Substitutions in a minibinder against GTP cyclohydrolase 1

The target was GTP cyclohydrolase 1 from Coxiella burnetii: MSNTIADHVKAILIALGEDPNREGLRDTPKRYEKALEHLTKGYHEKLPSVVKKAVFQSGMDEMVILKDIELYSLCEHHLLPFIGRCHVAYLPSGKIIGISKLARIVDMFAKRLQVQENLTKQIAEAILTATEAKGVGVIIEAKHLCMMMRGVEKQNSEMTTSVMLGTFRKDDRTRSEFLSLIRK

The starting design was a minibinder of 71 residues: QHNLYLDDEAYKAIMEADEGLQENGATEDQFQEFDRQVMAIYRQAKDNEEFIRRVREAFRRFLYEVVLPSQ

The site on the target was built around a hydrophobic surface, where the strand residues Ile65, Leu66, Ile69 and Ile96 joined Ile99 and Ala103 of a helix. The same helix presented a polar, positively charged patch made of Ser100, Lys101 and Arg104. One flank of the site held Lys52, Lys53 and Phe56, followed by a loop carrying Ser58, Met60, Glu62 and Met63. Elsewhere on the rim lay the charged Lys67, Asp68 and Glu70, and Leu181 from a helix near the target's C-terminus. The binder faced this surface with an N-terminal loop and two helices.

All structures and binding outcomes described here were computed, and none was measured. Each variant carried one substitution and was compared with the current lead, meaning the best design up to that point, which at first was the starting design.

With E28Q installed, the design was predicted to be an equivalent binder. Glu28, in the binder's second helix, had rested against the target's Lys53, and the glutamine lay against both Lys52 and Lys53. Glutamine keeps the length of glutamate without its charge, so the result suggested that a negative charge here contributed little, even beside lysines. This model also placed the binder's Asp8 near the similarly charged Asp68 of the target. The substitution was not kept.

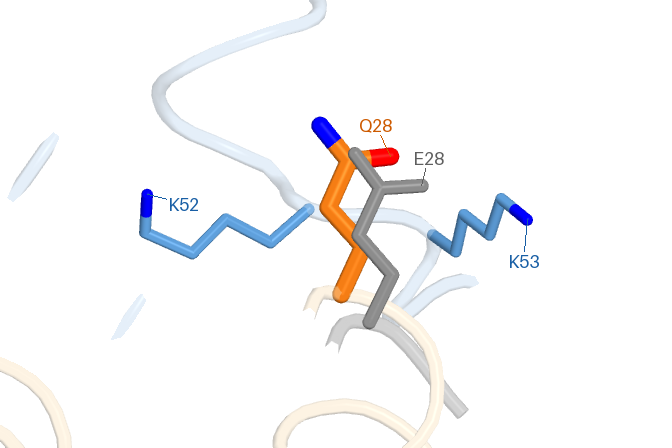
E28Q is shown beside the target's Lys52 and Lys53, with the old side chain in gray, the new one in orange and target residues in blue. In every panel, a dashed line is a polar contact in that particular model; the description keeps to bonds found in a majority of the models.

With Y42M, the modeled hold of the binder on the target was essentially unchanged. Tyr42, in the second helix, had touched the target's Met60 and Ile99, whereas methionine reached only Ile99. The binder's Asp8 again sat near the target's Asp68. A flexible hydrophobic side chain apparently stood in adequately for the aromatic ring, but it offered no advantage, and Tyr42 stayed.

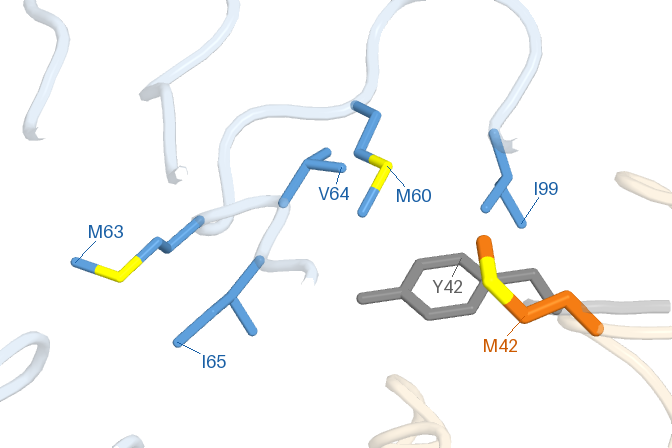
Y42M is shown with the target's Met60, Met63, Val64, Ile65 and Ile99.

The Q1R variant was predicted to bind the target about as well as the current lead. Gln1, at the tip of the binder's N-terminal loop, had made no lasting contact, and arginine only grazed the target's Glu62. Chain ends are often mobile and well solvated, which may be why an opposite charge within reach brought no benefit. The starting design remained the current lead.

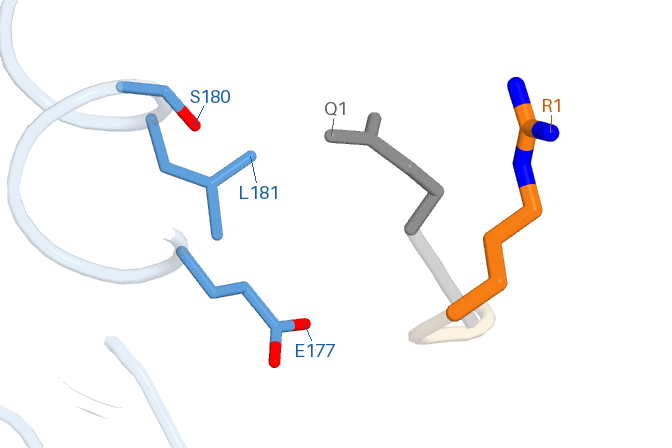
Q1R is shown with the target's Glu177, Ser180 and Leu181.

Given D35S, the binder was expected to bind the target worse. Asp35, in the second helix, had fitted against the target's Ala54, Phe56 and Gly98 while forming a salt bridge with Lys101. The serine variant could not be placed on the target with confidence, so its contacts were unknown. Serine is shorter and uncharged, and a reasonable inference was that it could replace neither the salt bridge nor the surrounding fit. Asp35 was retained.

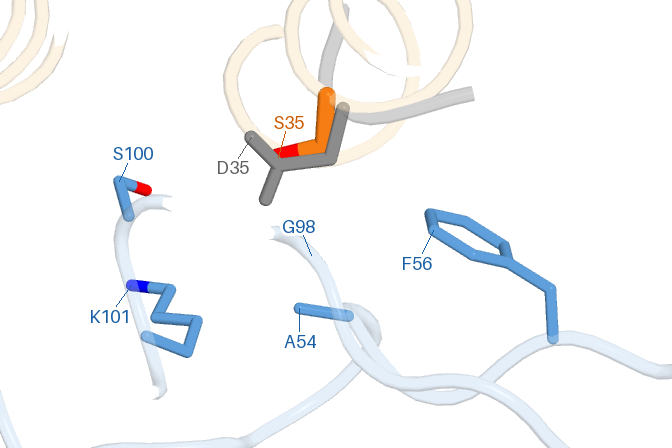
D35S is shown with the target's Ala54, Phe56, Gly98, Ser100 and Lys101.

The modeled complex suggested that F31W, relative to the current lead, made little difference to binding. Phe31, in the second helix, had leaned on the target's Lys52, and the larger tryptophan leaned on Lys101 instead. The binder's Glu28 lost its contact with the target's Lys53, and its Asp8 once more approached Asp68. Aromatic rings can lie along the hydrocarbon part of a lysine, and trading one lysine for another seemed to be an even exchange. Phe31 stayed.

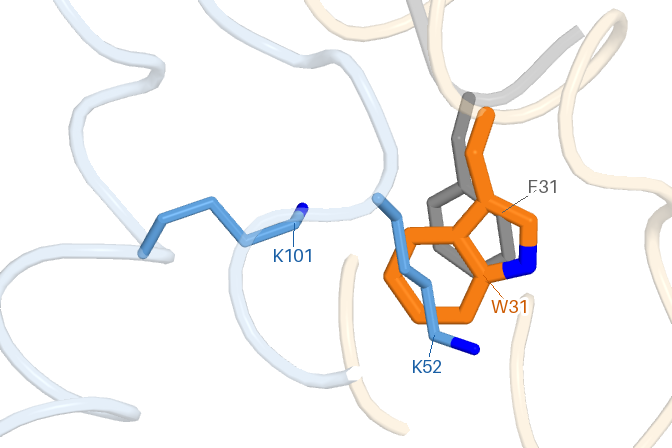
F31W is shown with the target's Lys52 and Lys101.

For the R43K variant, the predicted strength of binding persisted. Arg43, in the second helix, had hydrogen-bonded to the target's Ser58 and lain against Met60. Lysine kept the hydrogen bond and the positive charge but gave up the contact with Met60, which therefore seemed to be of little importance for this residue. The current lead did not change.

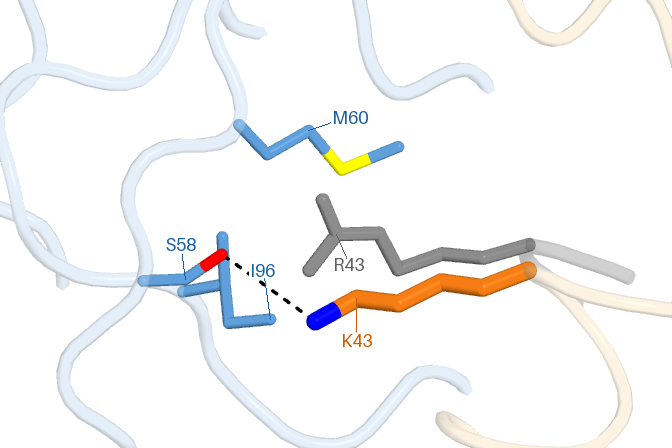
R43K is shown with the target's Ser58, Met60 and Ile96.

With D8N installed, the design was predicted to be a superior binder. Asp8, in the first helix, had only brushed the target's Asp68, and several earlier models had put those negative charges close together. Asparagine settled against Asp68 and hydrogen-bonded to its backbone. In addition, the binder's Tyr11 reached the target's Glu70, and its Tyr42 gained a hydrogen bond to the backbone of the target's Met63. An amide has nearly the shape of a carboxylate but is neutral, so relief of charge repulsion was a plausible explanation. This variant became the current lead.

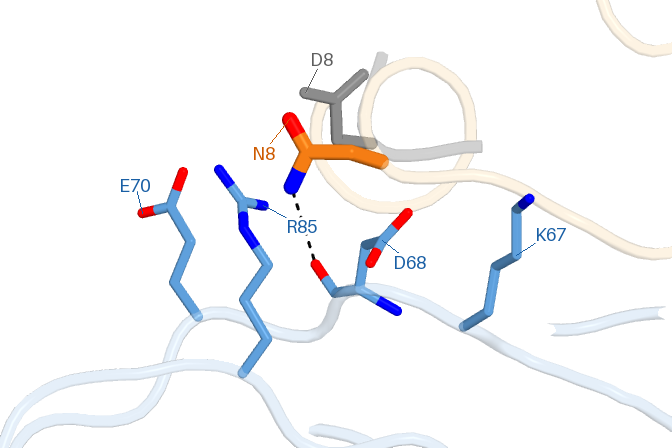
D8N is shown with the target's Lys67, Asp68, Glu70 and Arg85.

With Y11I, the computed hold on the target tightened greatly. Tyr11, in the first helix, had spread across the target's Leu66, Ile69, Glu70 and Ala103, while isoleucine touched only Leu66 and Ile69. Around it, the binder's Lys12 formed a salt bridge with the target's Glu70, its Met39 reached Met60, and its Tyr42 hydrogen-bonded to the backbone of Ile65. The binder's Arg43 lost its hydrogen bond to Ser58.

The likely reading was that a compact aliphatic side chain suited this hydrophobic spot better than a long ring with a polar tip, and left room for neighboring residues to engage. A residue that touched more of the target was thus not necessarily the better fit. Y11I was carried forward with D8N.

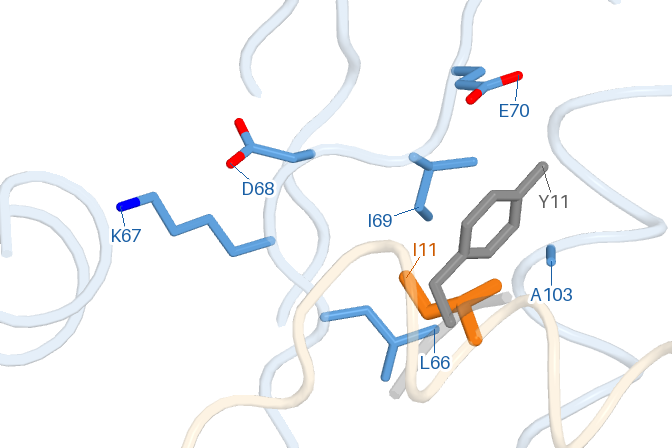
Y11I is shown with the target's Leu66, Lys67, Asp68, Ile69, Glu70 and Ala103.

The M15V variant was predicted to bind the target worse. Met15, in the first helix, had stretched along the target's helix over Ser100, Ala103 and Arg104, whereas valine scarcely reached Ser100. The binder's Asn8 also exchanged its hydrogen bond to the backbone of Asp68 for one to the target's Glu70. Valine was probably too short to cover this surface, and its branching close to the backbone also makes it less suited to a helix than methionine. Met15 was kept.

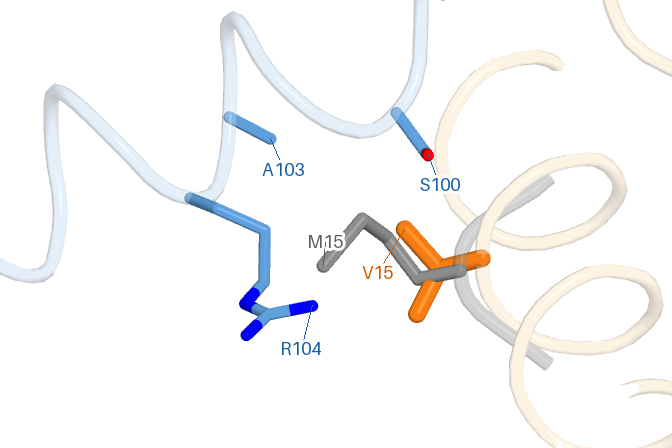
M15V is shown with the target's Ser100, Ala103 and Arg104.

Given Q32M, the binder was expected to bind less well than the current lead. Gln32, in the second helix, had hydrogen-bonded to the backbone of the target's Lys53 and rested on Phe56. Methionine touched Lys53 but kept neither interaction. The two side chains are similar in length, so the loss pointed to the amide, whose hydrogen bond may also have held it against Phe56. A new hydrogen bond from the backbone of the binder's His2 to the target's Glu62 did not make up the difference, and Gln32 stayed.

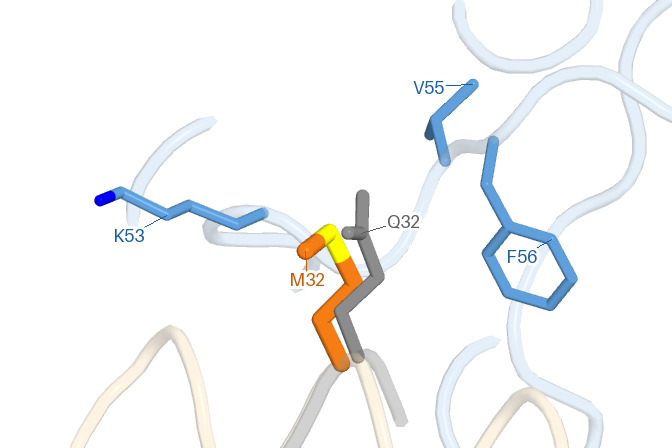
Q32M is shown with the target's Lys53, Val55 and Phe56.

The modeled complex suggested that A17T left binding much as it was. Position 17 lay in the binder's first helix, and neither alanine nor threonine made a consistent contact with the target. The added bulk and hydroxyl group presumably had nothing on the target to act on. The substitution was not carried forward.

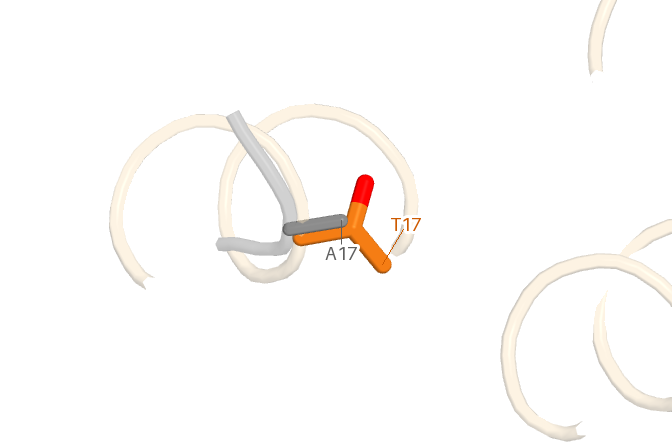
A17T is shown with no target residue near enough to be drawn.

For the N8S variant, the computed strength of binding held about steady. Asn8 had hydrogen-bonded to the backbone of the target's Asp68, while serine made only glancing contact with Lys67 and Asp68. This helped to interpret D8N. Since the hydrogen bond could go at no evident cost, the earlier gain more likely came from removing the negative charge, which asparagine and serine both lack. The current lead kept Asn8.

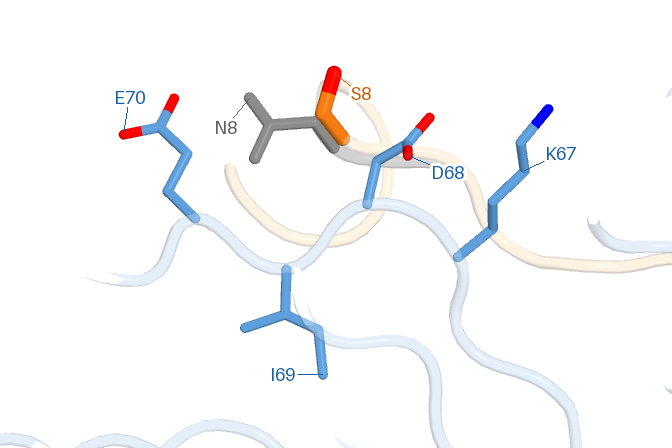
N8S is shown with the target's Lys67, Asp68, Ile69 and Glu70.

With D18S installed, the design was predicted to be an inferior binder. Asp18, in the first helix, had sat against the target's Ser100, hydrogen-bonded to it, and formed salt bridges with Lys101 and Arg104. Serine merely skimmed Ser100 and Lys101, and the binder's Met39 lost contact with the target's Met60. The basic patch appeared to need a carboxylate partner. Removing an aspartate had helped beside the target's acidic Asp68 and hurt here, consistent with the opposite local charge. Asp18 was retained.

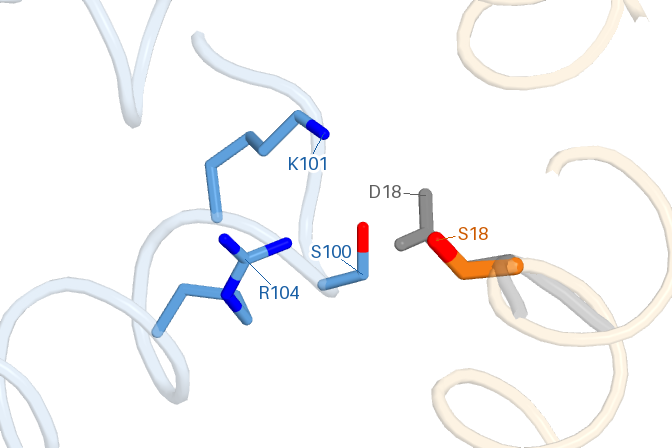
D18S is shown with the target's Ser100, Lys101 and Arg104.

With Y5V, the predicted hold of the binder on the target became much tighter. Tyr5, in the N-terminal loop, had lain against the target's Ile65, Lys67 and terminal Lys184. Valine kept Ile65 and Lys67 and met the hydrophobic Leu181 in place of Lys184. The binder's His2 also reached Leu181, and its Asn3 gained contact with the target's Met60 and a hydrogen bond to the backbone of Glu62. In exchange, the binder's Met39 left Met60, and its Tyr42 lost its hydrogen bonds to the backbone of Met63 and Ile65.

Valine is small and favors an extended backbone, so it may have let the loop lie more closely along the target's strand, outweighing the losses in the second helix. This variant became the current lead.

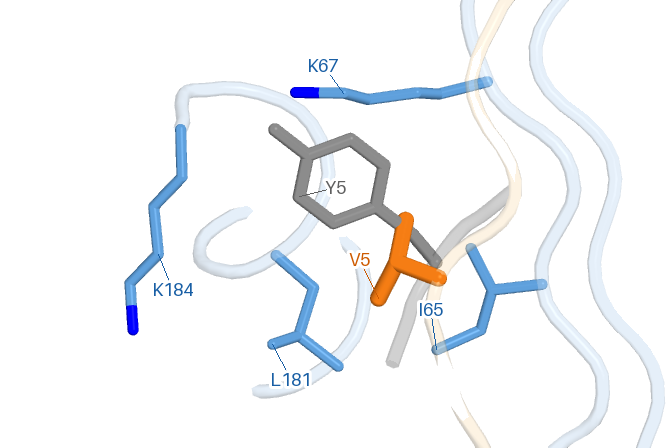
Y5V is shown with the target's Ile65, Lys67, Leu181 and Lys184.

The R36I variant was computed to bind the target about as well as the current lead. Arg36, in the second helix, had rested on the target's Phe56, and isoleucine did the same, although a hydrogen bond between the binder's Gln22 and the target's Arg104 disappeared. The contact with Phe56 apparently did not depend on a positive charge. Arg36 stayed.

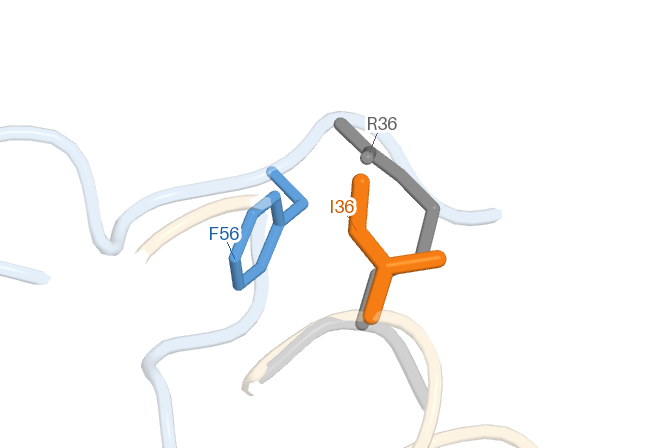
R36I is shown with the target's Phe56.

The best design overall carried Y5V, D8N and Y11I: QHNLVLDNEAIKAIMEADEGLQENGATEDQFQEFDRQVMAIYRQAKDNEEFIRRVREAFRRFLYEVVLPSQ

It was predicted to bind far better than the starting design, and its interface was modeled with confidence.

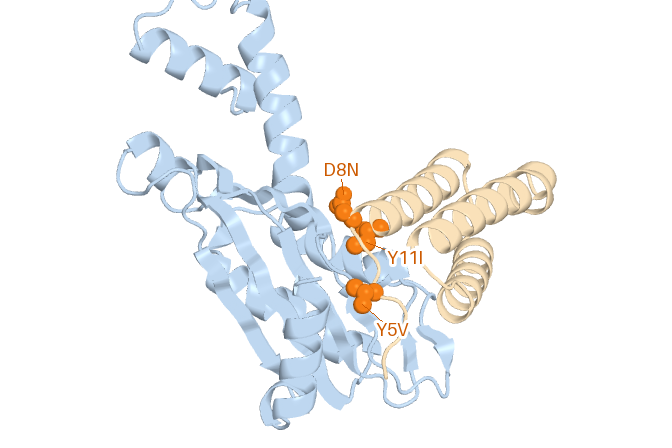
The whole final complex is shown with the target in pale blue, the binder in pale orange and the side chains that differ from the start as orange spheres.

For this target, the predictions favored compact, branched hydrophobic side chains over tyrosine at binder positions 5 and 11, with Val5 against the target's Ile65 and Leu181 and Ile11 against Leu66 and Ile69. Position 15 did better with the reach of methionine than with valine. The binder's Leu6, Ile14, Met39 and Tyr42 gathered around the target's Ile99, and its Asn3 and Leu6 paired backbone to backbone with the target's Met63, Ile65 and Lys67, though of these only position 42 was varied.

Among polar residues, the predictions favored aspartates at binder positions 18 and 35, facing the target's basic patch, and a glutamine at 32 able to hydrogen-bond to the backbone of Lys53. At position 8 they favored a neutral residue such as asparagine or serine. Positions 1, 17, 28, 31, 36, 42 and 43 each tolerated the one alternative tried. What the predictions disfavored was a negative charge beside the target's Asp68, a bulky tyrosine at binder position 5 or 11, a short side chain at 15, and loss of the amide at 32 or the carboxylate at 18 or 35.